# Shaping a nanobody against an S26 peptidase surface

The site on this target, a peptidase S26 domain-containing protein from an Actinomycetes bacterium, mixes prolines, valines and aromatic rings with polar side chains and exposed backbone. A binder has to cover the nonpolar parts while leaving the polar groups either a partner or access to water.

Target sequence: MLVRALAVLLRPVVRRIEVVGVSMIPTYRPGEYVWAVRRWRPLRASVVVIVPLPEDRSREIMKRVETVTDQGVWLVGDNAQASTDSRSFGVVPIGAIRWLAYPQRLAIPNPA

Starting nanobody (VHH) sequence: EVQLVESGGGLVQAGGSLRLSCVASGITVEDSFLAWYRQPPGNERDWVATIVGDGLKYADSVKGRFTVSRDNAKNTLYLQMNSLEPEDTATYYCWDWDNWIWGQGTLVTVSS

Computed backbone of the complex, before any changes:
């Protein structure tokens, strides 16, 4: 029926998301807003993504891609001291990463 | 319908070994993105290991002690746990990334 075809075509490709938590400080701060955009390009190191958690699909997290291999993606927060990321939930398949965060921002290096 | 059924948990002394099994139905373990997780009493679920294709990845806390393997004829994923420590006490879960499904878990208790 036409309802199913329209539902597929109307799937959201962009949505507004408020940043909560501190895992991406100083790059992104709690209370600011970002766009979650349906992934349109291959993943690369340093890209910021939005992915649901295995324990609770209603919870989404925003993390930076550290490495991409054919075995999956390793995700980290820019604020290493306050980030629950792949060190806790492991490698994430490329197909599970369906959203990019915009604006994309470069991480501030922490050489010390 | 997809099902994952873990078994092989039990009580073991520190330094001992156990092998856990995850029998799958509705998927083929050879072609799936599968992982082992564990939930210590009163704590969050932590990643243990991932198997996808010929690729294996392990959490730092279990490297060298735990080994993931599979038997494609039995459609079963294994976790061989050696040199067990009391900190390995947890309910162990099999996870299928493709279908977003957990098994029921199997309890491992490591006593001093």
């Amino acid at each position: 029926m036409l309802v199913r075809a329209l539902a597929v075509l109307l799937r959201p490709v962009v949505r507004r998301i408020e940043v909560v938590g501190v895992s991406m400080i100083p790059t992104y701060r709690p209370g600011e807003y970002v766009w979650a955009v349906r992934r349109w390009r291959p993943l690369r190191a340093s890209v910021v993504v939005i992915v649901p958690l295995p324990e609770d699909r209603s919870r989404e997290i925003m993390k930076r891609v550290e490495t991409v291999t054919d075995q999956g993606v390793w995700l980290v927060g820019d604020n290493a001291q306050a980030s629950t990321d792949s060190r806790s939930f492991g490698v994430v398949p490329i197909g599970a990463i369906r959203w990019l965060a915009y604006p994309q921002r470069l991480a501030i290096p922490n050489p010390a | 319908e997809v099902q994952l059924v873990e078994s092989g948990g039990g009580l073991v002394q520190a330094g001992g070994s156990l092998r856990l099994s995850c029998v799958a139905s509705g998927i083929t373990v050879e072609d799936s993105f599968l992982a082992w997780y564990r939930q210590p009493p009163g704590n969050e679920r932590d990643w243990v290991a991932t198997i996808v294709g010929d690729g294996l990845k392990y959490a730092d806390s279990v490297k060298g002690r735990f080994t993931v393997s599979r038997d494609n004829a039995k459609n079963t994923l294994y976790l061989q746990m050696n040199s067990l420590e009391p900190e390995d006490t947890a309910t162990y879960y099999c996870w299928d990334w493709d279908n977003w499904i957990w098994g029921q878990g199997t309890l491992v208790t490591v006593s001093s």

All structures and effects on binding described here are computed predictions, not measurements. Residues are numbered sequentially along each chain, not by an antibody scheme, and every edit is to the binder.

The starting nanobody is the first working design. Its Trp95, Trp97 and Trp100 in CDR3 and Trp102 in the framework gather around target Pro54. Its framework Tyr37 and Trp47 lie against target Phe89 and hydrogen-bond to the backbone there, while CDR1 and CDR2 face the region around target Gln71.

1. It seems that Trp100→Tyr, placed in the working design, is unfavorable to predicted binding. This CDR3 tryptophan rests against target Pro52, Leu53, Pro54 and Arg57. The variant yields no reliable bound structure, so its contacts are unknown, but tyrosine's smaller ring may cover this loop less fully. Trp100 stays.

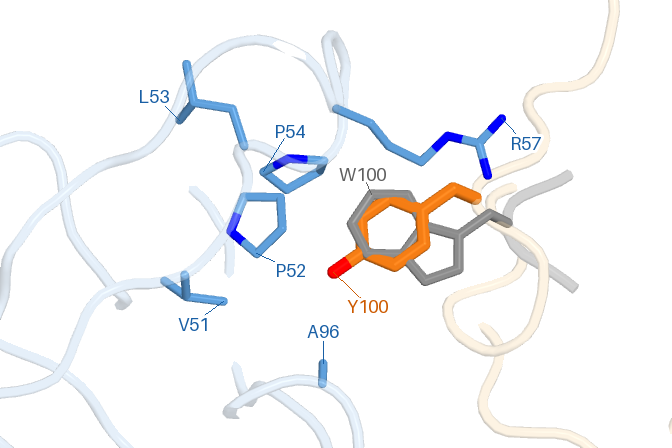
Trp100→Tyr beside target Pro52, Leu53, Pro54 and Arg57, with the old side chain gray, the new one orange and target residues blue. Dashes in these pictures mark polar contacts in a single prediction; the text follows the consensus of the predictions, so the two can differ.

2. With Phe33→Tyr + Lys57→Arg, predicted binding weakens sharply. In the working design, Phe33 of CDR1 touches target Gln71 and Pro93, and Lys57 of CDR2 lies along target Trp74 and Val91. Both edits look conservative, yet the variant cannot be placed on the target with confidence. Burying the new hydroxyl could be costly, but the two effects cannot be separated, and neither edit is kept.

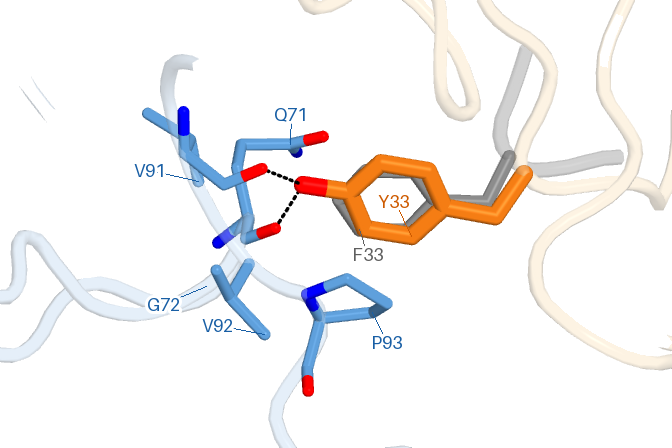
Phe33→Tyr with target Gln71, Val91, Val92 and Pro93.

3. The Phe33→Leu variant is predicted to bind the target far worse. It has no dependable modelled position and is dropped. Leucine is still hydrophobic, so the result suggests that the surface around target Gln71 and Pro93 needs the size or flatness of a phenyl ring.

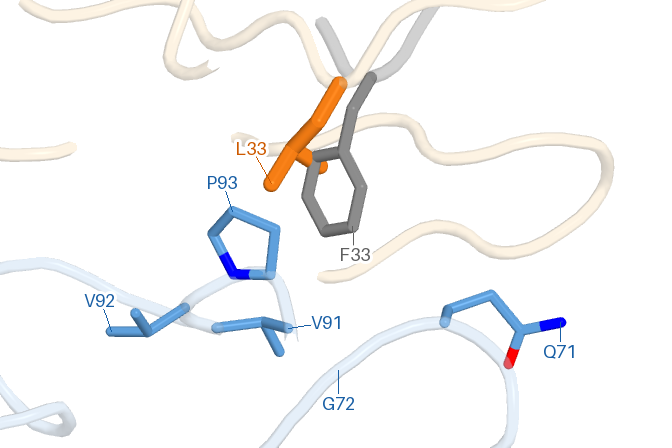
Phe33→Leu with target Gln71, Val91, Val92 and Pro93.

4. Provided Lys57→Phe + Asn99→Glu is present, the binder's hold is expected to tighten. Binder position 57 keeps target Val91 and trades Trp74 for Gln71. Nearby, binder Phe33 shifts from target Gln71 to Val92, and binder Thr50 meets target Val91. In CDR3, position 99 only grazes target Arg57 before and after. Better nonpolar packing may explain the gain, though attraction between glutamate and that arginine could contribute. Both edits enter the working design.

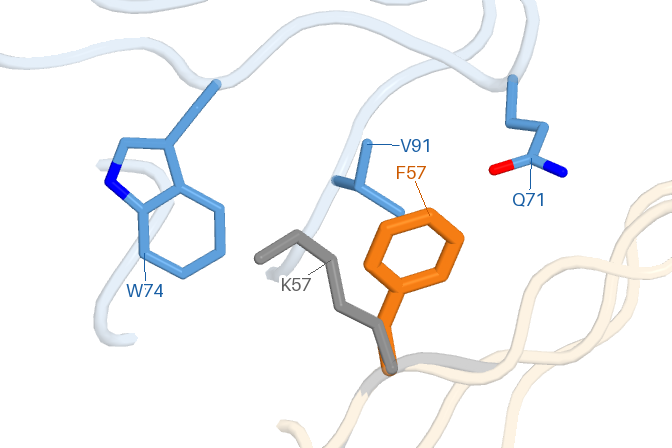
Lys57→Phe with target Gln71, Trp74 and Val91.

5. Thr50→Phe appears strongly unfavorable to computed binding. The small CDR2 threonine already reaches target Val91, so a phenyl ring probably has too little room. No trustworthy complex emerges to confirm this, and Thr50 stays.

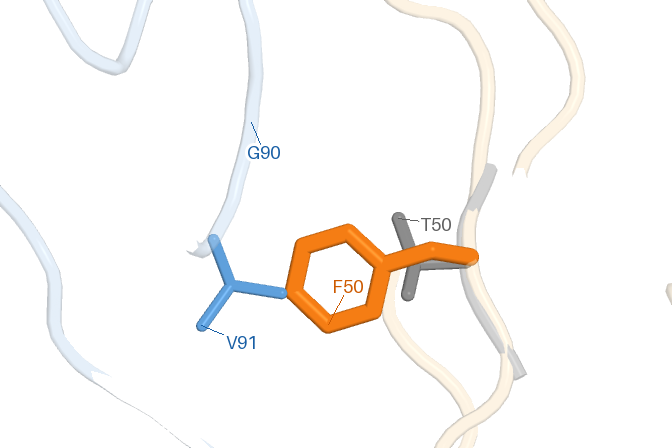
Thr50→Phe, laid onto the earlier design's pose, with target Gly90 and Val91.

6. With Phe57→Tyr, modelled binding weakens. Either ring sits against target Gln71 and Val91, so the contacts do not explain the loss. The added hydroxyl may give up water without finding a good partner. Phe57 stays.

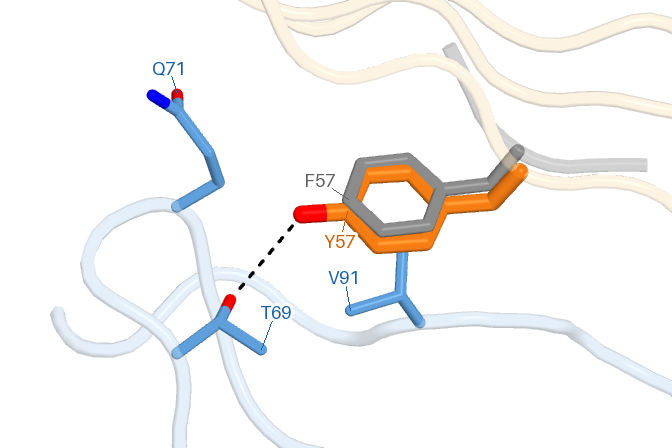
Phe57→Tyr with target Thr69, Gln71 and Val91.

7. The Phe57→Val variant is expected to bind much more weakly. Its placement on the target is uncertain, and it is set aside. Valine is short and branches close to the backbone, so it probably cannot span target Gln71 and Val91 as the ring does.

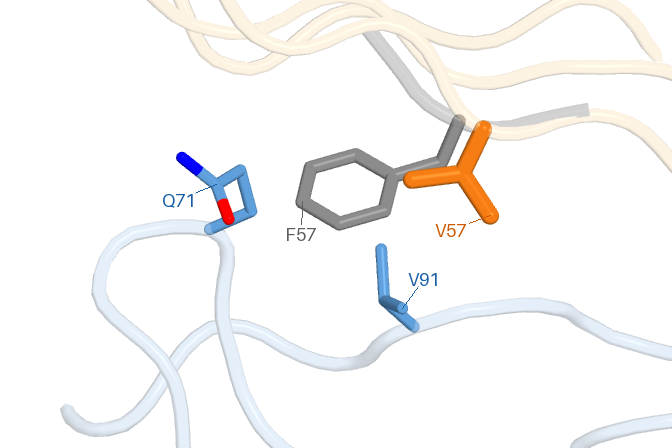
Phe57→Val with target Gln71 and Val91.

8. With Phe57→Arg in place, the binder's predicted hold is about unchanged. Arginine keeps target Val91 and, like the original lysine, touches Trp74, while binder Phe33 leaves target Val92 for Gln71 and Gly72. Its long chain and flat guanidinium group may offer a packing surface comparable to the ring's. The working design keeps Phe57.

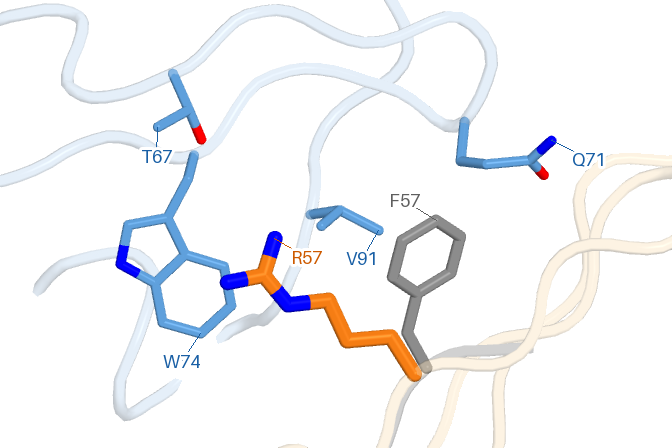
Phe57→Arg with target Thr67, Gln71, Trp74 and Val91.

9. It seems that Val52→Asn, placed in the working design, is favorable to predicted binding. Valine at this CDR2 position only brushes target Gln71, whereas asparagine hydrogen-bonds to that residue's backbone. The gain likely comes from giving an exposed backbone group a polar partner with little added bulk. Asn52 is carried forward.

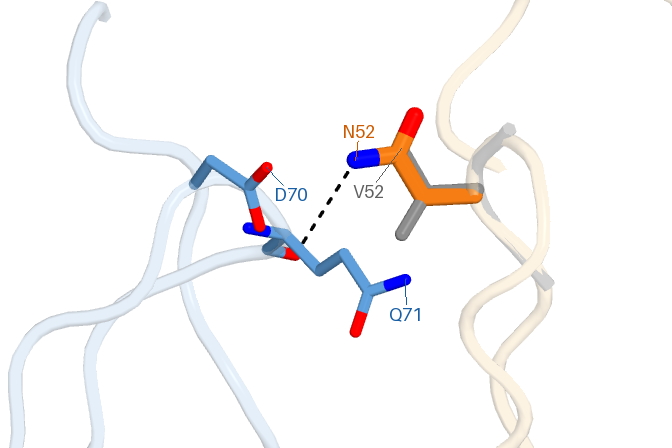
Val52→Asn with target Asp70 and Gln71.

10. With Gly55→Leu + Phe57→Tyr, computed binding falls steeply. In CDR2, leucine presses on target Gln71, which glycine hardly reached. Binder Tyr57 keeps only target Val91, and binder Asn52 loses its backbone hydrogen bond. Tyrosine was already unfavorable alone, and leucine may add to the cost by displacing its neighbors from target Gln71. Neither edit is kept.

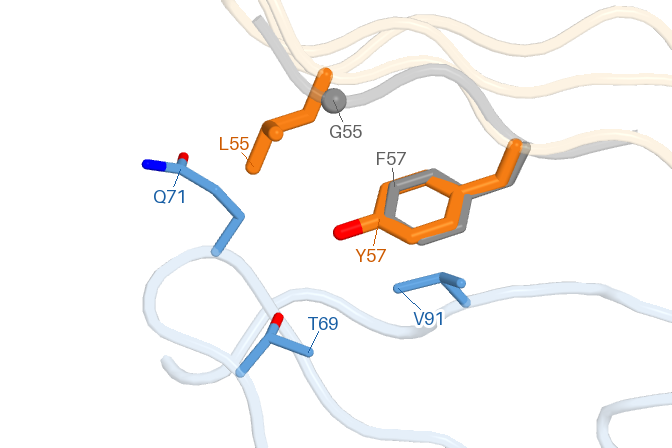
Gly55→Leu + Phe57→Tyr with target Thr69, Gln71 and Val91.

11. The Asn52→Gln variant is predicted to bind worse. Glutamine lies against target Gln71 but makes no hydrogen bond to its backbone. The amide is the same, so the extra methylene presumably carries it out of position. Asn52 stays.

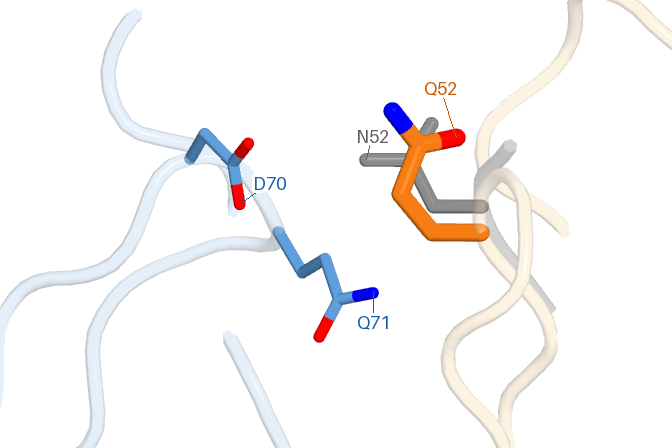
Asn52→Gln with target Asp70 and Gln71.

12. When Asp54→Gln is present, the binder's hold is expected to stay about the same. Both side chains at this CDR2 position merely skim target Gln71, which suggests that the negative charge matters little. Binder Thr50 loses contact with target Val91 at no evident cost. The edit is not adopted.

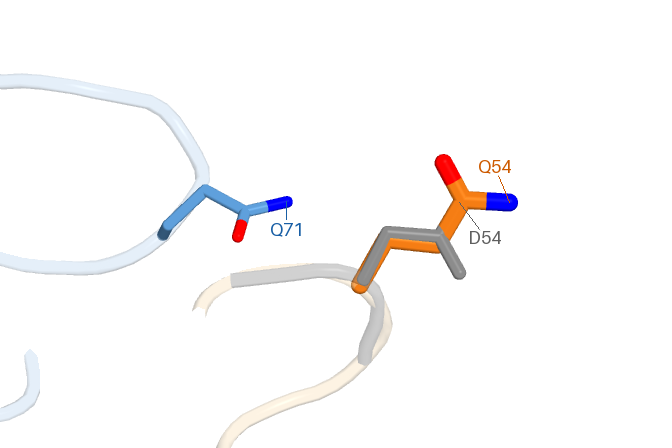
Asp54→Gln with target Gln71.

13. Asp54→Ser seems inconsequential for predicted binding. Serine forms a hydrogen bond to target Gln71, where aspartate made only marginal contact. At the rim of an interface, such a bond may simply replace one to water and bring little net benefit. Asp54 stays.

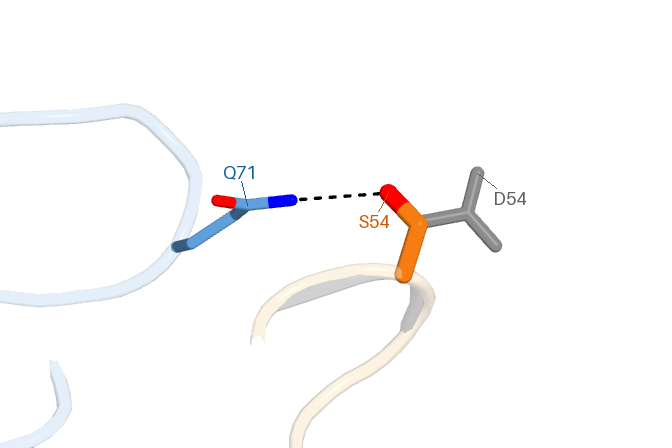
Asp54→Ser with target Gln71.

14. With Trp95→Phe, modelled binding improves. The smaller CDR3 ring still rests on target Pro54, and binder Trp100 gains a hydrogen bond to that proline's backbone, while binder Thr50 comes away from target Val91. Trimming one ring may let the neighboring aromatics settle more closely around the loop. Phe95 joins the working design.

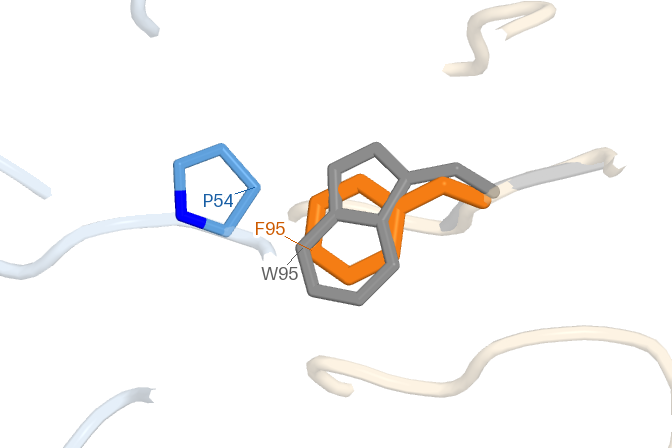
Trp95→Phe with target Pro54.

15. The Gly55→Ser + Trp97→Asn variant is computed to bind far worse. It gives no credible bound arrangement and is discarded. In the working design, Trp97 bridges target Pro54, Val92, Pro93 and Ala96, whereas Gly55 scarcely meets target Gln71. A small polar amide on that nonpolar patch is the likelier cause, although neither edit is tested alone.

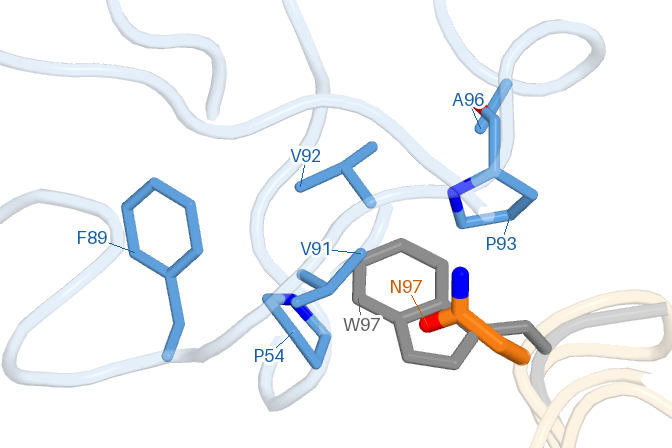
Trp97→Asn, laid onto the earlier design's pose, with target Pro54, Val92, Pro93 and Ala96.

16. Provided Phe57→Arg + Trp100→Tyr is present, the binder's hold is predicted to loosen greatly. Binder Tyr100 covers target Pro52, Leu53, Pro54 and Arg57 but lacks tryptophan's hydrogen bond to the Pro54 backbone. The binder's own Arg57 exchanges target Gln71 for Trp74 and keeps Val91. Binder Asn52 loses its backbone bond and binder Phe33 loses target Val92, although binder Thr50 regains target Val91. Arginine was neutral before Asn52 arrived and tyrosine was unfavorable alone, so the missing hydrogen bonds may reflect costs from both edits. Neither is kept.

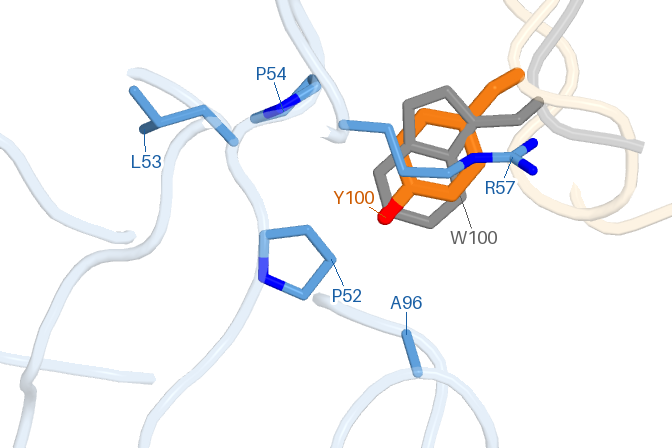
Trp100→Tyr with target Pro52, Leu53, Pro54 and Arg57.

The best design is variant 14, which carries Val52→Asn + Lys57→Phe + Trp95→Phe + Asn99→Glu. It is predicted to bind far better than the starting nanobody, and its interface is modelled with confidence.

Final sequence: EVQLVESGGGLVQAGGSLRLSCVASGITVEDSFLAWYRQPPGNERDWVATINGDGLFYADSVKGRFTVSRDNAKNTLYLQMNSLEPEDTATYYCFDWDEWIWGQGTLVTVSS

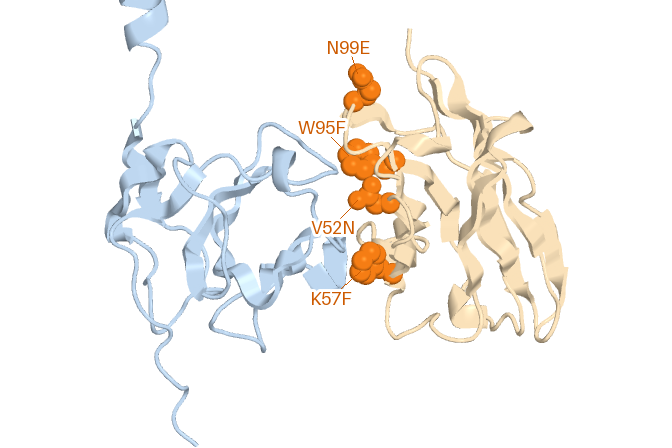
The whole final complex, with the target pale blue, the binder pale orange and the side chains that differ from the start as orange spheres.

The predictions favor a binder that lays aromatic rings over this target's prolines and valines and hydrogen-bonds to the backbone beside them. Binder Phe95, Trp97, Trp100 and Trp102 surround target Pro54, with the last two bonding to its backbone. Phenylalanine is preferred to tryptophan at 95, and tryptophan to tyrosine at 100. Binder Phe33 covers target Val91 through Pro93. Framework Tyr37 and Trp47 bond to the backbone of target Phe89 and Ser88, respectively, though no variant tests them.

In the binder's CDR2, the predictions favor asparagine's short amide at 52, within reach of the target Gln71 backbone, and phenylalanine at 57, against target Val91. Arginine matches that phenylalanine only in an earlier design. Binder position 54 tolerates the polar replacements tried, and the separate value of Glu99 in CDR3 is unknown. The binder changes to avoid are leucine at 33, a bulky ring at 50, glutamine at 52, and valine or tyrosine at 57. On the weaker evidence of paired edits, the predictions also discourage tyrosine at 33, replacing Gly55, and a small polar side chain at 97.